Binder edits against an archaeal HTH arsR-type domain protein

The target is an HTH arsR-type domain-containing protein from a Thermoproteota archaeon.

Target sequence: MAGDYALKELLELMKLLSSETRLRILEILAEEPVYLEELARQMEMTRQAVLKHLEALSQLGIVSPLREQRGPRGPPRTFYMLNRSVHLSVHVGKGGVLLRTSSPARPERVSIEAVKRLMEEGESLVESDPDAALKLTEEALSELSDLEAYVLWLRERAARRKVYIW

Starting minibinder: MELEEMFEKVVDKLIESIKNGDEDAYQQLEDFLDEANLDKDEIKLFFKLFVKKVDEEDEDSALVDALIFIFKRRLRR

Folding the sequences together gives this model.
């Protein structure tokens, strides 16, 4: 059950990210939030054209609008910001198609040594019990994904701290 | 009560709103800054206290990014 919905979401993410226009919008938003008018100006597009892309990105939670409320100084304005990170990996090869997504996260524990142990065990079993060896590779890939999520977590934290410095 | 103690209380309320996913945190910050009439050095102090608390609570998020945007906008003046 969850696999069918997860695959559909992954395919929609791939569709969204395959657009050069949407990737450029995401690059701009990765630096800081941007008002709709300024984003349209930087993209050299109409507000409505940019908004179409922003709505598509918002539907999967990649981008979020925030409506500014103001007093008598002028009408409320909307700015847009990254809401969540997307990390996708695709492997096509002997053994199947592996399609994974992850989010930056500080895991409770990460261990390169765990990956080393899983790989050593898998190699020792590959000829006698290839099914067990395949399962061990799936466990090792899961550990690597946690390590990668941790690296990305630190990367995004560092990027944020660069912007905090004045 | 000293200014820094007041700032810490406001920061604590903002962090609690952020933890709850409450977009009101944005408006709470705007209202506070409008009412308090802080000069730029005071805004910088408040910002430093806010970032310190974000670090202590591990609360990086899109909502925090939005609040930082407000601080930078206020300091550009």
């Amino acid at each position: 059950m969850a696999g069918d919905y997860a695959l559909k979401e992954l395919l929609e993410l791939m569709k969204l990210l395959s657009s050069e226009t949407r990737l450029r919008i995401l690059e701009i938003l990765a630096e800081e939030p941007v008002y709709l008018e300024e984003l349209a100006r930087q993209m050299e597009m109409t507000r409505q054209a940019v908004l179409k892309h922003l709505e598509a990105l918002s539907q999967l939670g990649i981008v979020s609008p925030l409506r500014e409320q103001r007093g008598p100084r002028g009408p409320p304005r909307t700015f847009y910001m990254l809401n969540r990170s997307v990390h996708l990996s695709v492997h096509v090869g002997k053994g199947g198609v592996l399609l994974r997504t992850s989010s930056p996260a500080r895991p409770e524990r990460v261990s390169i040594e765990a990956v080393k142990r899983l790989m050593e065990e898998g190699e020792s079993l590959v000829e006698s019990d290839p099914d067990a060896a395949l399962k061990l590779t799936e466990e090792a890939l899961s550990e690597l994904s946690d390590l990668e999520a941790y690296v990305l977590w630190l990367r995004e934290r560092a990027a944020r701290r660069k912007v905090y410095i004045w | 009560m000293e200014l820094e103690e007041m700032f810490e209380k406001v920061v604590d309320k903002l962090i609690e709103s952020i933890k709850n996913g409450d977009e009101d945190a944005y408006q709470q910050l705007e209202d506070f800054l409008d009412e308090a009439n802080l000069d730029k050095d005071e805004i910088k102090l408040f910002f430093k206290l806010f970032v310190k608390k974000v670090d202590e609570e591990d609360e990086d998020s899109a909502l925090v990014d939005a609040l930082i945007f407000i601080f930078k906008r206020r300091l550009r003046r």

All structures and effects on binding here are computed, not measured.

1. Introduce Asp60Glu and Phe69Ala into the binder and predicted binding declines. In the starting design, our reference, loop residue Asp60 forms salt bridges with target Arg157 and Arg161, while Phe69 in helix 4 rests on target Pro33, Tyr35 and Phe79. The mutant has no reliable pose, and neither edit can be singled out.

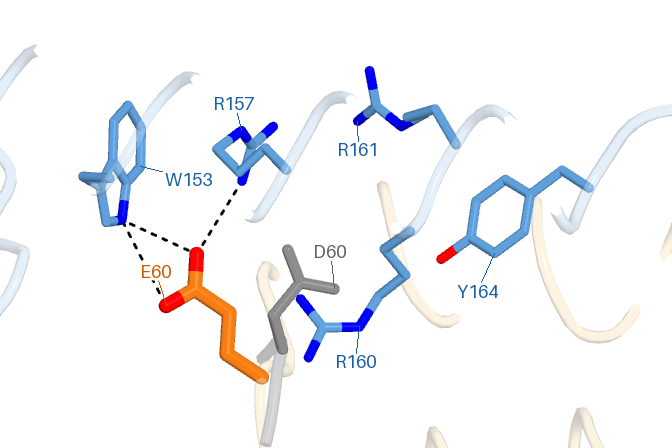
Asp60Glu near target Arg157, Arg160 and Arg161, with the old side chain gray, the new one orange and target residues blue. In every panel, a dashed line is a polar contact in that particular model; a bond that most other predictions lack is treated as absent in the text.

2. Carrying Lys72Ala and Arg73Val, the binder is expected to attach about as firmly. Position 72 keeps touching target Trp166 but loses its hydrogen bond to the Val163 backbone; position 73 gives up target Tyr35 and Glu68. These polar links seem dispensable, or are offset by new contacts elsewhere. The reference stays.

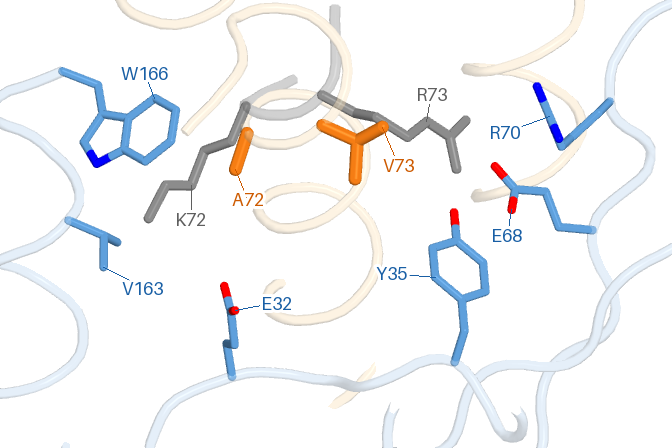
Lys72Ala and Arg73Val with target Tyr35, Glu68, Val163 and Trp166.

3. Ala62Ser leaves predicted binding much as it is. In helix 4, serine's hydroxyl turns simple contact with target Asn83 into a hydrogen bond, perhaps worth no more than the bonds to water it replaces. Ala62 stays.

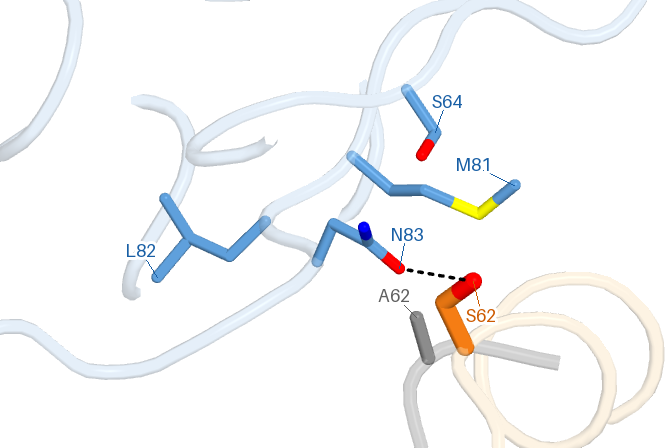
Ala62Ser beside target Met81 and Asn83.

4. Predicted affinity falls sharply following Phe69Asp, and no dependable pose remains. A carboxylate is probably a poor fit for the largely nonpolar patch of target Pro33, Tyr35 and Phe79 that the ring covers. The edit is dropped.

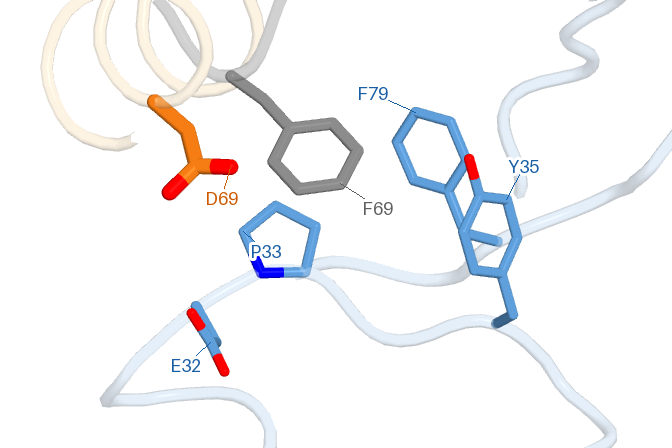
Phe69Asp with target Pro33, Tyr35 and Phe79.

5. Introduce Lys72Glu and modelled binding declines, with the pose again uncertain. Alanine is tolerated here in mutant 2, so losing lysine's bond to target Val163 seems an insufficient explanation. The negative charge, near target Glu32, is the likelier cause. Lys72 stays.

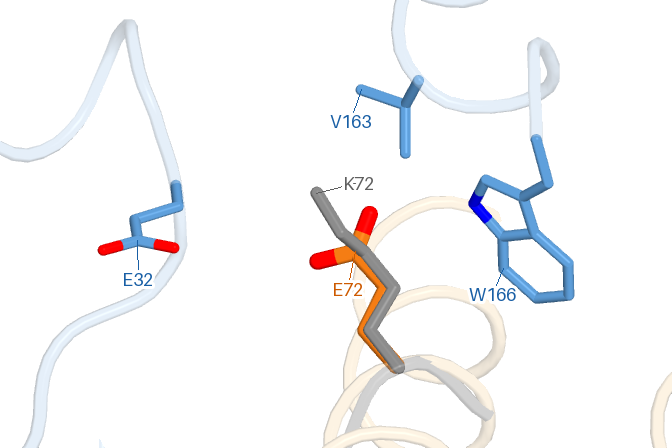
Lys72Glu with target Glu32, Val163 and Trp166.

6. Carrying Ala62Pro, the binder is predicted to attach more firmly. Proline lies against target Asn83 as alanine does, while binder Tyr26 and Gln27 gain hydrogen bonds to the backbones of target Arg67 and Gln69. Proline may stiffen the start of helix 4 and adjust how the binder sits. This mutant becomes the reference.

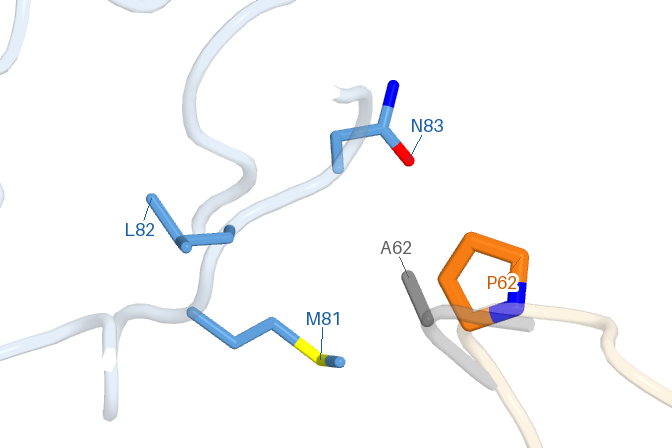
Ala62Pro beside target Met81, Leu82 and Asn83.

7. Asp60Tyr weakens predicted binding. A backbone hydrogen bond with target Arg160 gives way to tyrosine lying against Arg157, Arg160 and Tyr164, while binder Gln27 and Glu30 lose their links to target Gln69 and Arg70. A bulky, neutral ring may suit this basic patch less well than a short acid. Asp60 stays.

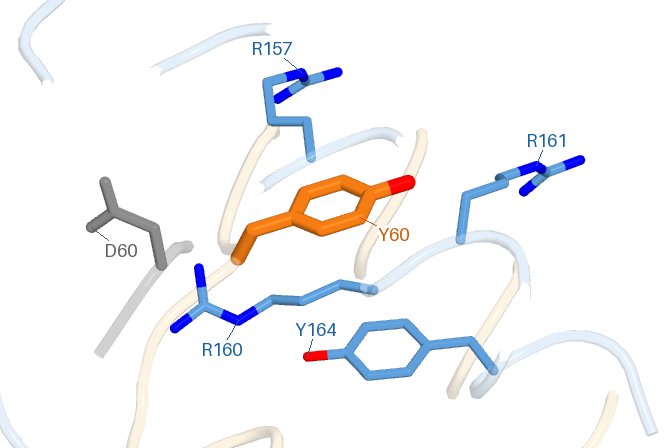
Asp60Tyr among target Arg157, Arg160, Arg161 and Tyr164.

8. Following Glu30Ile and Asp55Lys, computed affinity increases. In helix 2, Ile30 gives up a salt bridge with target Arg70 but replaces a like-charge encounter with Glu68 by packing. In helix 3, Lys55 trades a salt bridge with target Arg161 for packing against Arg161 and Tyr164. Charge relief and added nonpolar contact could each contribute. Both edits join the reference.

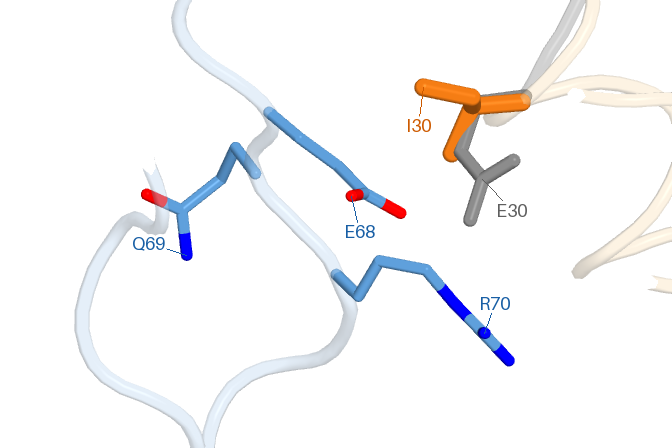
Glu30Ile with target Glu68, Gln69 and Arg70.

9. Introduce Phe47Tyr and predicted binding improves. The helix 3 ring still meets target Trp166, and its new hydroxyl allows a hydrogen bond to the Tyr164 backbone, plausibly the source of the gain. The edit is carried forward.

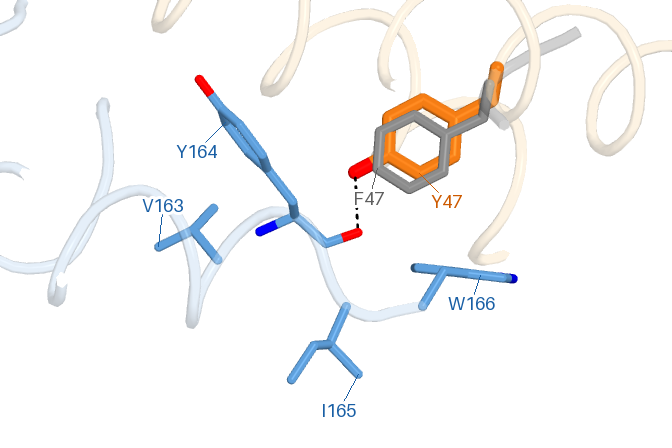
Phe47Tyr beside target Tyr164 and Trp166.

10. Carrying Tyr26Phe and Asp60Glu, the binder is expected to attach less firmly. Position 26 in helix 2 loses its hydrogen bond to the target Arg67 backbone but keeps Leu66 and Phe79. Glu60 reaches target Arg157, Arg161 and Tyr164, where Asp60 only grazes Trp153 and Arg160. Meanwhile binder Ile70 and Lys72 slip off target Phe79 and Trp166. The contacts give no clear culprit, and neither edit is kept.

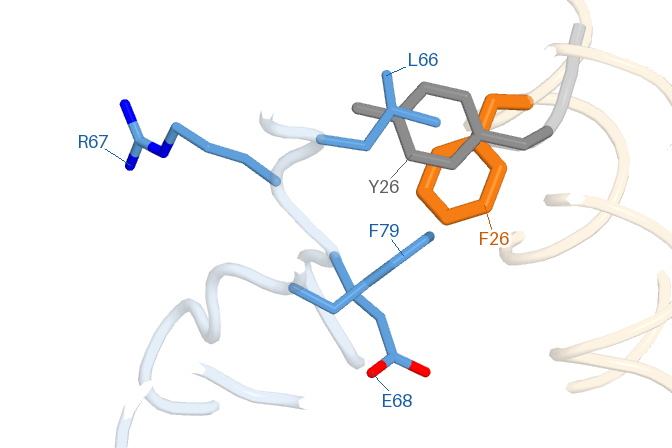
Tyr26Phe with target Leu66, Arg67, Glu68 and Phe79.

11. Together, Ile68Val and Phe69Ala strengthen predicted binding. Val68 retains target Tyr164; Ala69 retains Pro33 and Phe79 but leaves Tyr35. Binder Tyr26 shifts its hydrogen bond from target Arg67 to Glu68. Smaller side chains may let helix 4 settle better, though Phe69Ala also appears in the weaker mutant 1, with another partner and background. Both edits enter the reference.

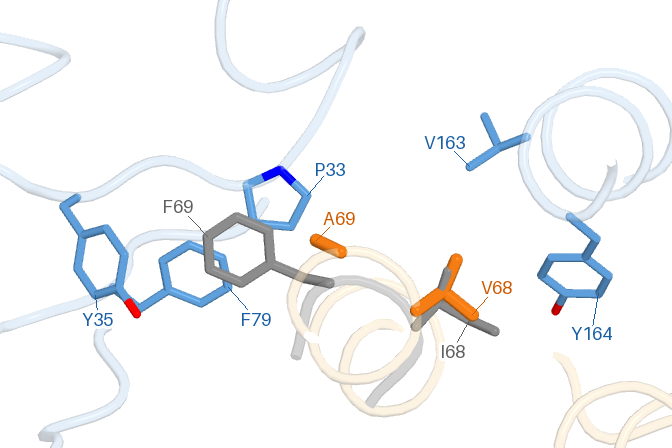
Ile68Val and Phe69Ala with target Pro33, Tyr35, Phe79 and Tyr164.

12. Following Tyr26Phe alone, predicted affinity increases. The hydrogen bond to target Glu68 goes, but the ring adds Arg67 to its contacts with Leu66, Glu68 and Phe79, suggesting that packing matters more here than the hydroxyl. This casts suspicion on Asp60Glu in mutant 10, although the background has changed. Phe26 is kept.

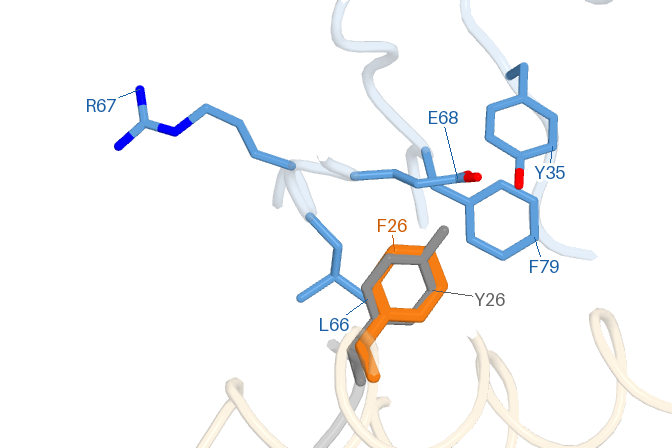
Tyr26Phe with target Tyr35, Leu66, Arg67, Glu68 and Phe79.

13. Introduce Gln27Asn and modelled binding declines. The shorter helix 2 amide keeps its hydrogen bond to the target Gln69 backbone and adds another to that of Arg67, so the contacts do not explain the decline. Gln27 stays.

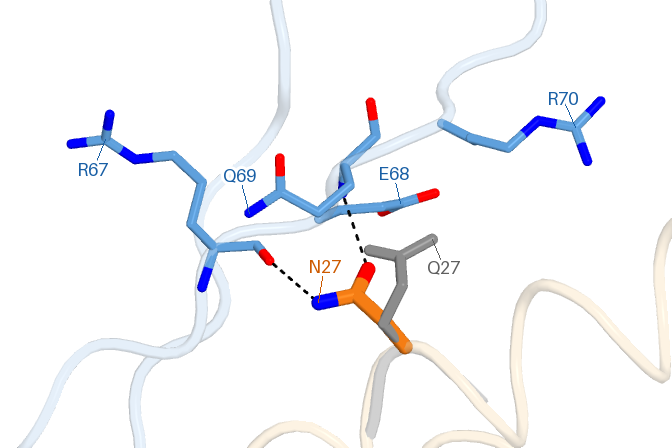
Gln27Asn beside target Arg67, Glu68 and Gln69.

14. Carrying Val64Ile, the binder is predicted to attach about as firmly. In helix 4, valine sits against target Tyr164, whereas the larger isoleucine only brushes it. The extra carbon apparently adds nothing, and Val64 stays.

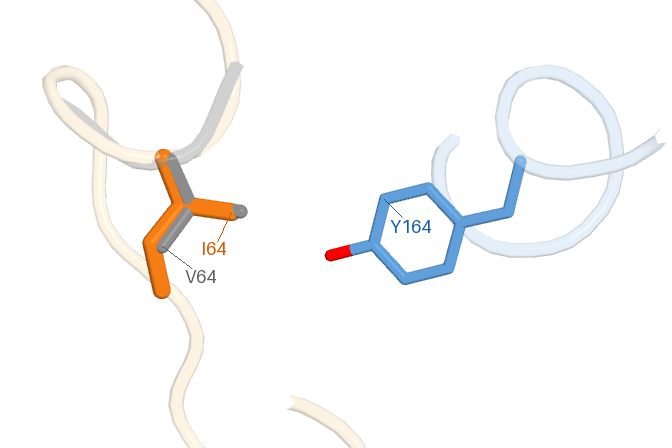
Val64Ile beside target Tyr164.

15. Phe26Met with Tyr47Phe greatly weakens predicted binding. Flexible Met26 only skims target Leu66, abandoning the rest of the ring's site. Phe47 keeps target Trp166 but loses Tyr164, including the backbone hydrogen bond. Either loss could matter, and both edits are dropped.

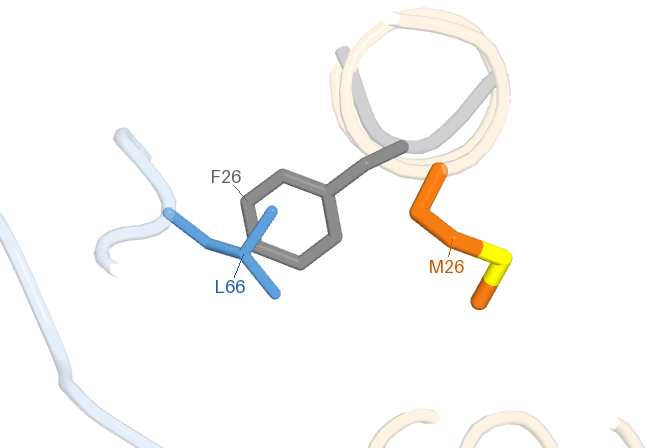
Phe26Met beside target Leu66, with the previous binder superposed on the mutant's pose.

Mutant 12 is best overall, with a confidently modelled interface and far better predicted binding than the start. It carries Tyr26Phe, Glu30Ile, Phe47Tyr, Asp55Lys, Ala62Pro, Ile68Val and Phe69Ala.

Final sequence: MELEEMFEKVVDKLIESIKNGDEDAFQQLIDFLDEANLDKDEIKLFYKLFVKKVKEEDEDSPLVDALVAIFKRRLRR

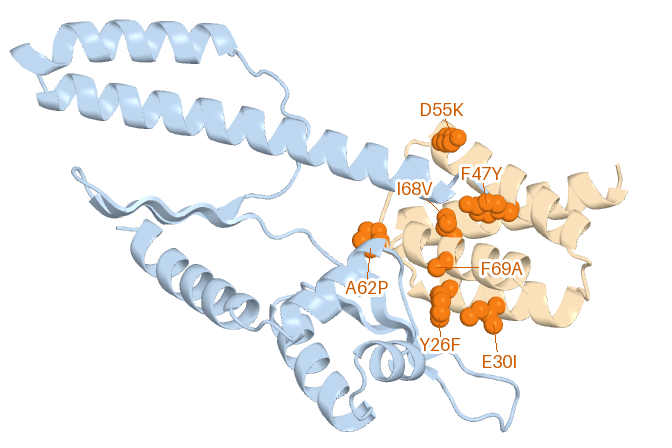
The final complex, with the target pale blue, the binder pale orange and side chains that differ from the start as orange spheres.

The predictions favor covering two areas of the target. Along its Leu66 to Gln69 stretch and Phe79, they favor phenylalanine at binder position 26 and glutamine at 27. Around target Tyr164 and Trp166, they favor tyrosine at binder 47, bonding to the backbone, with modest nonpolar side chains at 51 and 64. Proline suits binder 62, and aspartates at 58, 60 and 65 pair with the target's Arg157, Arg160 and Arg161. Binder Ile30 with Lys55, and Val68 with Ala69, are supported only as pairs.

The predictions argue against acids at binder 69 and 72, tyrosine at 60 and asparagine at 27. Glutamate at 60 and methionine at 26 are suspect, though never tested alone. An added hydrogen bond or salt bridge does not by itself ensure better predicted binding.